# Fitting an antibody to a Rieske domain

The site on this target, a Rieske 2Fe-2S domain-containing protein from Myxococcota, posed a mixed chemical problem. Isoleucines and prolines lay among arginines and acidic residues, across strands and loops. Covering nonpolar groups is generally favorable, but taking water away from a charge is costly unless a polar partner replaces it.

Target sequence: MTWHAVAKVGDVKRGDVLAVAVAGTDIVVGLDGDRYFATQRKCVHRGGDLVEGIISRGHIICPQHGWRFSTETGKTPEPSELCLVTYAVRVVEERIEVELKEGSECPPSA

The binder was an antibody Fv with a heavy chain (HC) and a light chain (LC): VH: QVQLVQSGAEVKKPGASVKVSCKASGYTDLRFEINWVRQAPGQGLEWMGWIYVYKGETNYAQKVQGRVTMTADTSTSTAYMDLRSLRSDDTAVYYCARFVYQGGYIIMDVWGQGTTVTVSS VL: DIVMTQTPLSLSVTPGQPASISCKSSQSLLYGKGNTFFYWYLQKPGQPPQLLIYKVSTRASGVPDRFSGSGSGTDFTLKISRVEAEDVGIYYCMQAIGVTNTFGQGTKVEIK

Computed backbone of the complex, before any changes:
């Protein structure tokens, strides 16, 4: 399990998401209110690009079909077992770091 | 067509509670919030809270926190707002309104007809 | 909570004349890339509110083009280029940033 520096605190504005490629994995890093979060970049529904998503009500909303996923857990209120892979995020000396392990308890669909 | 139909007018005494219903029709999924907004006579709109219908997540305005409970019945597509310990200044028209992602943006577009709640001693 | 302040609170307009309503938020409503969670509503006498404008300047379906919205950050304006009798009512601005919603106090528009 390895932590990677992906951005500085000032690089991610409130309500924003930033796309980052880390060790061959495409992710987004966002700021939901005061909480940093990280998820897989592609939406699990139809592959929409979450960097263009809207953060609202504690969820990131995929721009393609409007499915919403919790920024905390990756779970969706949709009638689906799909969820986003999420990654642990921490701030160390003004750096935003992400832990690349297998992510949340909601694995991606095949 | 998408519609919100609310329950009828209520007259209550101080200290009682009231439960207003809001039935959604014309929907194919439950990916929306019902927001509750009230308007005292001669006053402006006051937001009270929302419920995300499918999963029942809620958020309440601080002014009514502790006295309000919002619920939803997904099998009937009906949201409920229960306001307890009524006071005379709770006299208002209570509206439900849909808050939804549509057309690439978040909008509050469909409103119920309103439910008049009168609290008098 | 974000406070929404409208001016004027009341406006009396000769038919066919323009009207302008200001709304100021206590903090920026920009949230994410190009997203501004700002809305205008009209409540006609005896009716529930109806959406006029969302995303600062986008008219809702069926809203005549004499209604226009503008602004950014904390300062927003609704303009009616030529007020008609059917435009009478109370206009509210609203914000939806974060987990709460806040309405302005309302601006009553009357025909004189």
């Amino acid at each position: 399990m390895t932590w990677h520096a992906v951005a500085k605190v000032g690089d991610v504005k409130r309500g924003d998401v930033l796309a980052v490629a880390v060790a061959g994995t495409d992710i987004v890093v966002g700021l939901d209110g005061d909480r940093y979060f990280a998820t897989q970049r592609k939406c699990v529904h139809r592959g929409g690009d979450l960097v263009e998503g809207i953060i609202s009500r504690g969820h990131i909303i995929c721009p393609q079909h409007g499915w919403r996923f919790s920024t905390e857990t990756g779970k969706t209120p949709e009638p689906s077992e799909l969820c986003l892979v999420t990654y642990a995020v921490r701030v160390v000396e003004e750096r935003i770091e992400v832990e690349l392990k297998e992510g949340s308890e909601c694995p991606p669909s095949a | 067509q998408v519609q919100l139909v609310q329950s009828g007018a209520e007259v209550k005494k101080p200290g009682a509670s009231v439960k207003v219903s809001c039935k959604a029709s014309g929907y194919t999924d439950l990916r929306f919030e019902i927001n509750w907004v009230r308007q005292a006579p001669g006053q402006g709109l006051e937001w009270m809270g929302w419920i995300y219908v499918y999963k029942g997540e809620t958020n309440y305005a601080q002014k009514v926190q502790g006295r309000v409970t919002m619920t939803a019945d997904t099998s009937t597509s009906t949201a409920y707002m229960d306001l307890r310990s009524l006071r005379s200044d709770d006299t208002a028209v209570y509206y439900c309104a849909r808050f939804v992602y549509q057309g690439g943006y978040i909008i509050m577009d469909v409103w119920g007809q309103g439910t008049t709640v009168t609290v008098s001693s | 909570d974000i406070v929404m302040t409208q001016t004027p609170l009341s406006l009396s307009v000769t038919p066919g004349q323009p009207a302008s309503i200001s709304c100021k938020s206590s903090q920026s409503l920009l949230y994410g890339k190009g997203n501004t969670f700002f809305y205008w509503y009209l409540q006609k006498p005896g009716q529930p509110p109806q959406l006029l404008i969302y995303k600062v300047s986008t008219r809702a379906s069926g809203v005549p083009d004499r209604f226009s919205g503008s602004g950014s950050g904390t300062d927003f304006t609704l303009k009616i280029s030529r007020v008609e009798a059917e435009d009478v009512g109370i206009y509210y601005c609203m914000q939806a940033i974060g987990v709460t919603n806040t309405f302005g106090q309302g601006t009553k528009v009357e025909i004189k």

Residues are numbered sequentially along each chain, not by an antibody convention. All structures and binding effects described here were computed rather than measured. Each mutant was made from the running best and compared with it, beginning with the starting design.

## LC T100→L

With LC T100→L, the target was predicted to be held more weakly. This CDR-L3 mutation replaced a small hydroxyl-bearing side chain with a larger, nonpolar one. Neither the starting design nor the mutant could be placed reliably on the target, so no contact explained the loss.

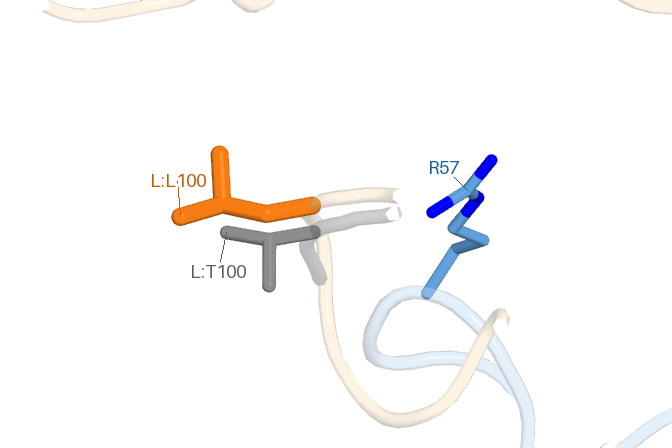
LC T100→L near target R57, with the old side chain in gray, the new one in orange and the target in blue. Throughout, dashed lines are the polar contacts of just the one model drawn; only those that persist from model to model count as bonds in the text.

## LC Y31→I

LC Y31→I against the running best: the predicted advantage went to the running best. Isoleucine kept this CDR-L1 position hydrophobic but gave up the aromatic ring and hydroxyl. With both complexes uncertain, the effect could not be assigned to either feature.

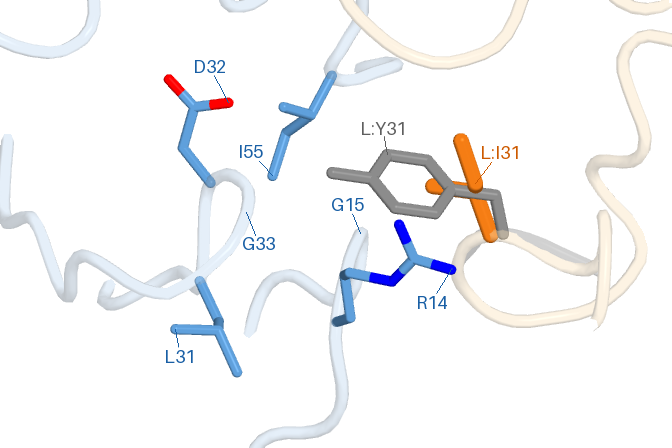
LC Y31→I with target residues including R14, G15, G33 and I55.

## HC Y101→Q

The verdict on HC Y101→Q was poorer predicted binding. A flexible polar amide replaced a broad ring in CDR-H3, although again there was no dependable structure to interpret.

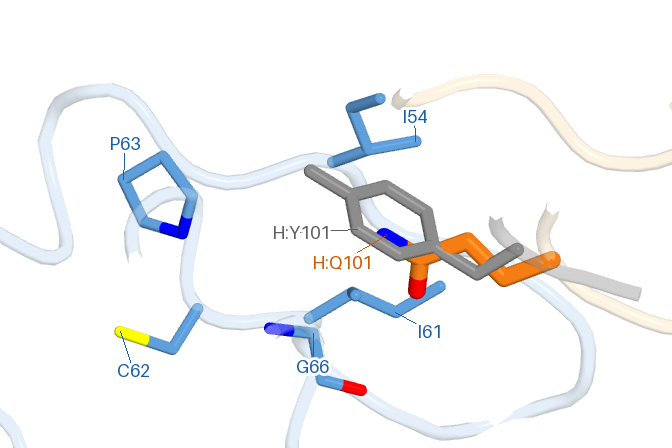
HC Y101→Q beside target I54, I61, C62, P63 and G66.

## HC Y101→T

HC Y101→T was expected to weaken binding. Its contacts were also unresolved, but the losses with two different smaller, polar residues suggested that the size or aromatic character of tyrosine mattered. The starting design remained the running best.

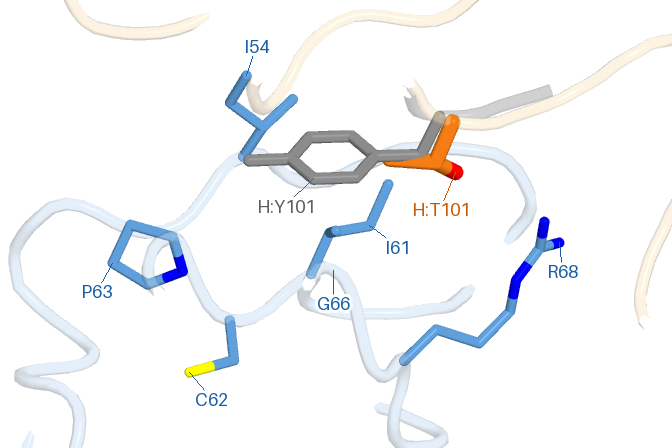
HC Y101→T with target residues including I54, I61, P63 and R68.

## HC Y54→L

With HC Y54→L, the target was predicted to be held more tightly. The complex now had a well-defined arrangement, in which this CDR-H2 leucine rested against target loop residues P77 and E78. A compact aliphatic group plausibly suited the proline ring and the glutamate's methylenes, though the tyrosine's contacts were unknown. This mutant became the running best.

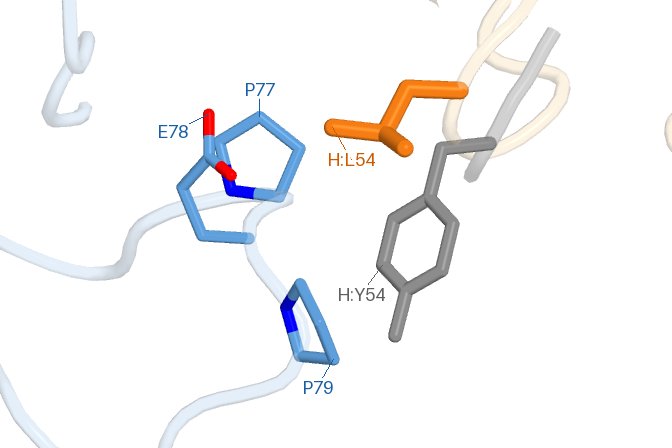
HC Y54→L beside target P77, E78 and P79.

## HC E33→Q

HC E33→Q against the running best: a large predicted advantage to the running best. In CDR-H1, the glutamate had lain against target R57 and formed a salt bridge with it, whereas the mutant had no reliable placement. Glutamine has nearly the same shape but is neutral, so the lost charge was the likely cause.

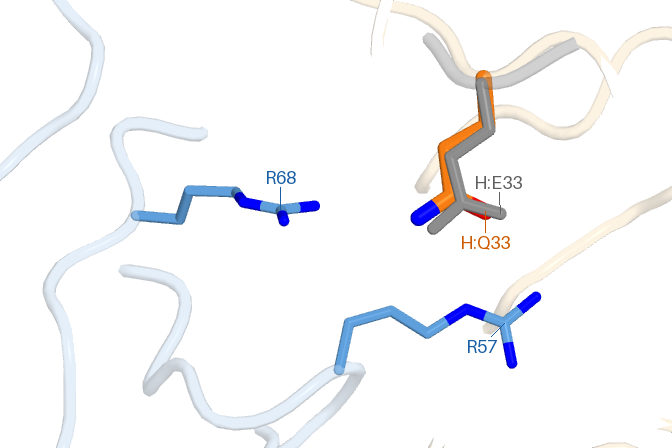
HC E33→Q laid onto the earlier design's pose, with target R57 and R68.

## LC Y31→D

For LC Y31→D, the prediction was worse binding. In the running best, the tyrosine covered target R14, G15 and I55 and hydrogen-bonded to the backbone of target G33. The mutant's contacts were uncertain. Since isoleucine had also lost ground here, neither hydrophobicity nor negative charge alone seemed to replace a long ring tipped with a hydroxyl.

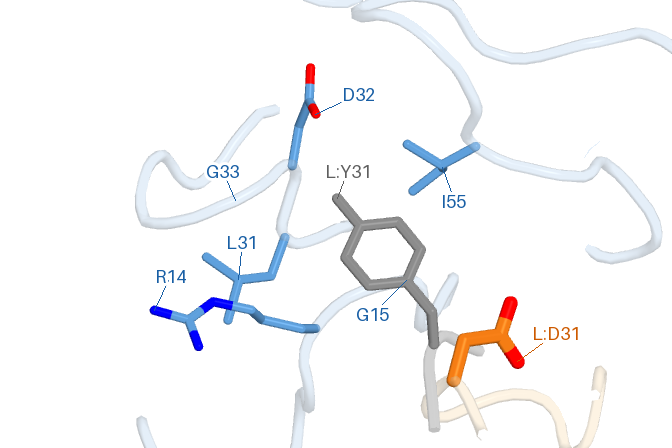
LC Y31→D with target residues including R14, G15, G33 and I55.

## HC N35→Q

HC N35→Q was expected to weaken binding. The CDR-H1 asparagine had only grazed target R57, and the mutant could not be positioned with confidence. The extra methylene may have crowded its neighbors, but so slight a contact did not explain the result.

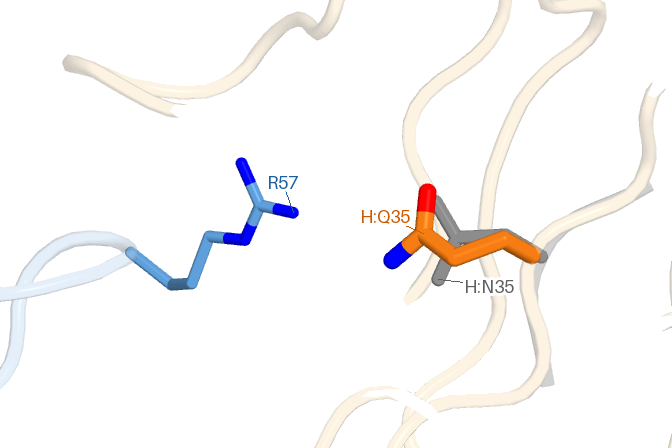
HC N35→Q near target R57.

## HC Y101→A

Were HC Y101→A adopted, the modelled hold on the target would be far weaker. The tyrosine had lain across target I54, I61 and G66, a nonpolar patch on the strands, and with alanine the complex became ill-defined. Together with the glutamine and threonine mutants, this suggested that the patch needed a broad side chain to cover it.

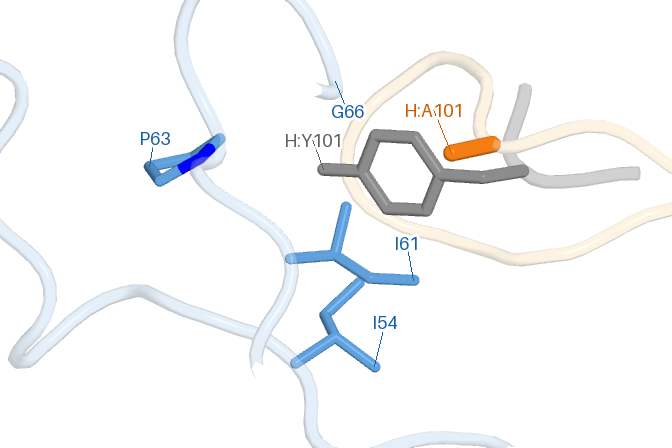
HC Y101→A beside target I54, I61, P63 and G66.

## LC L29→D

LC L29→D against the running best: the prediction favored the running best by a wide margin. The leucine had merely brushed target R14, too little to account for the loss, and the mutant's placement was unresolved. A hydrophobic residue here often anchors CDR-L1 to its own domain, so a charge may have unsettled the loop.

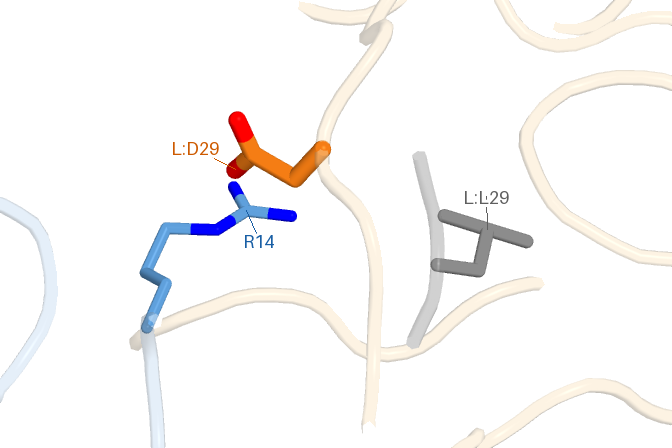
LC L29→D laid onto the earlier design's pose, with target R14.

## HC Y52→F

The verdict on HC Y52→F was about the same predicted binding. Both rings sat against target R68 and P77, suggesting that the CDR-H2 hydroxyl added little in this background. Tyrosine was retained.

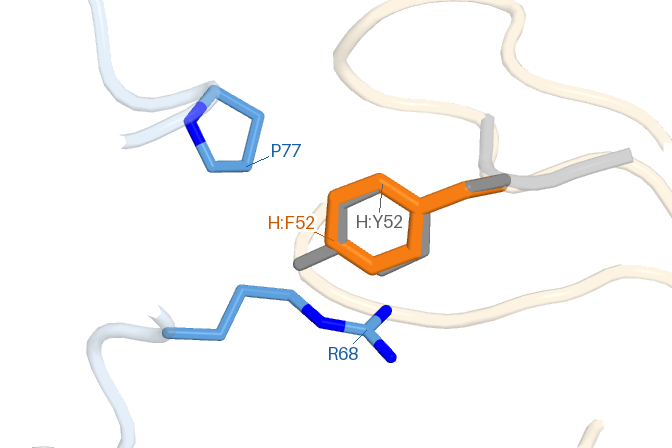
HC Y52→F beside target R68 and P77.

## LC G32→M

LC G32→M was expected to weaken binding greatly. The CDR-L1 glycine had shared a backbone-to-backbone hydrogen bond with target R14, while the mutant gave no trustworthy complex. Glycine permits close approach and unusual backbone angles, and methionine may have prevented either.

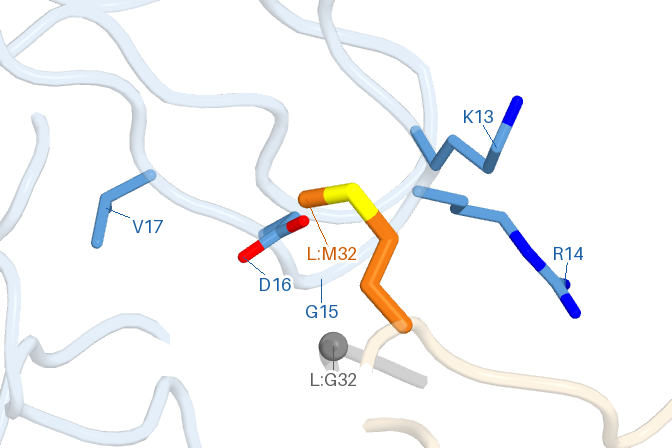
LC G32→M laid onto the earlier design's pose, with target K13 through V17.

## LC G98→S

With LC G98→S, the target was predicted to be held about equally tightly. The CDR-L3 glycine had hydrogen-bonded to target R57, backbone to backbone. Serine made only glancing contact, but the backbone of neighboring LC V99 gained a hydrogen bond to that arginine, perhaps in compensation. Glycine stayed.

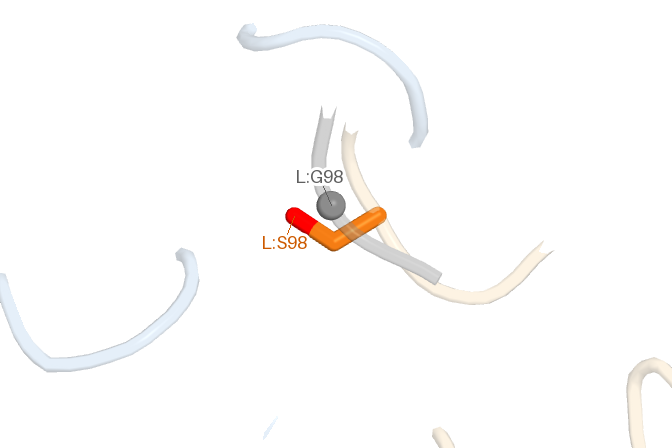
LC G98→S, with no target residue close enough to be drawn.

## LC S28→G

LC S28→G against the running best: a tie in predicted binding. This CDR-L1 position hydrogen-bonded to target R14 through its backbone both before and after, which probably made the side chain dispensable. The mutation was not carried forward.

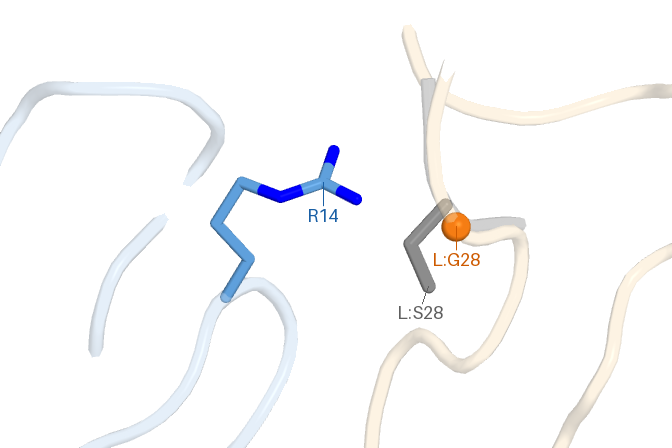
LC S28→G near target R14.

## HC I106→L

For HC I106→L, the prediction was better binding. The CDR-H3 isoleucine had touched target I54 and S56, whereas leucine met target I61. Elsewhere, the backbone of LC L30 gained a hydrogen bond to target R14. Because the two side chains are isomers, the gain probably came from shape, with the shifted branch letting the interface settle differently. The mutation joined HC Y54→L in the running best.

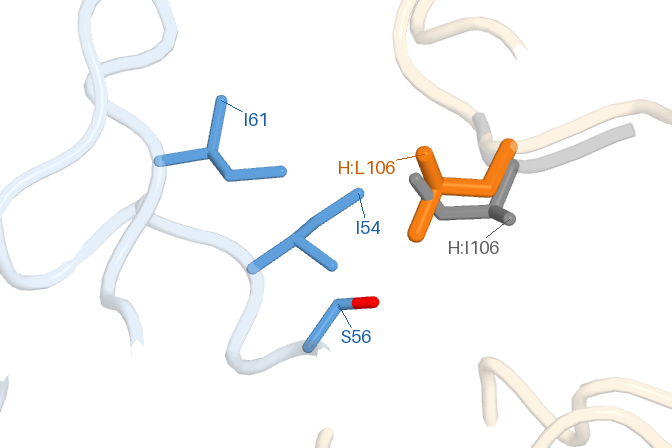
HC I106→L beside target I54, S56 and I61.

## HC K55→D

HC K55→D was expected to improve binding. Both CDR-H2 residues leaned on target P77, but in the mutant HC Y52 gained a hydrogen bond to target R68. Exchanging a positive charge for a negative one may have made the loop more hospitable to that arginine, although no direct salt bridge appeared. The mutation was kept.

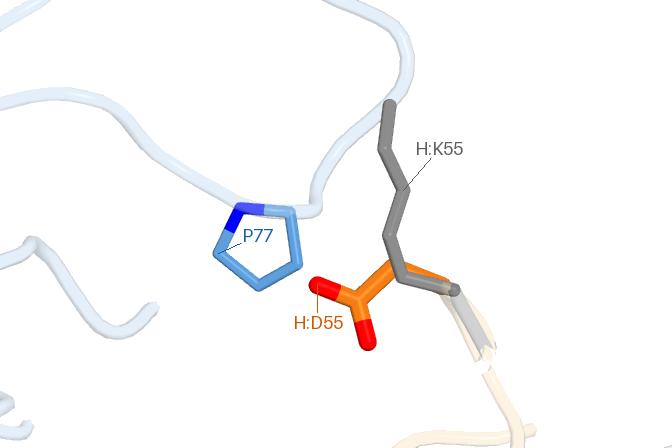
HC K55→D beside target P77.

## The final design and what the target favored

The best design overall carried HC Y54→L, HC K55→D and HC I106→L. It was predicted to bind far better than the start, with a confidently modelled interface.

Final sequence: VH: QVQLVQSGAEVKKPGASVKVSCKASGYTDLRFEINWVRQAPGQGLEWMGWIYVLDGETNYAQKVQGRVTMTADTSTSTAYMDLRSLRSDDTAVYYCARFVYQGGYLIMDVWGQGTTVTVSS VL: DIVMTQTPLSLSVTPGQPASISCKSSQSLLYGKGNTFFYWYLQKPGQPPQLLIYKVSTRASGVPDRFSGSGSGTDFTLKISRVEAEDVGIYYCMQAIGVTNTFGQGTKVEIK

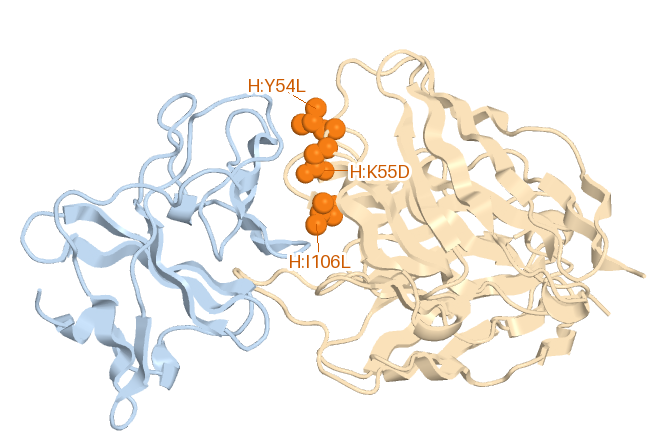
The whole final complex, with the target in pale blue, the binder in pale orange and side chains that differ from the start as orange spheres.

At target R57, the predictions favored a negative charge at HC 33. In the final model, HC W50, HC F99 and LC V99 also enclosed this arginine, while LC N101 and the backbones of LC G98 and LC T100 supplied hydrogen bonds. Target R14 was held largely by the CDR-L1 backbone, and the favored loop kept leucine at LC 29, tyrosine at LC 31 and glycine at LC 32.

The nonpolar patch around target I54 and I61 favored a large aromatic residue at HC 101. Leucine was preferred to isoleucine at HC 106, although it was not among the final model's direct contacts. Around target R68, P77 and E78, the favored arrangement had a ring at HC 52, leucine at HC 54 and aspartate at HC 55, with HC R31 forming a salt bridge to target E78.

The predictions argued against neutralizing HC E33, lengthening HC N35, shrinking HC Y101 or LC Y31, putting an acid at LC 29, and adding bulk at LC 32 or LC 100.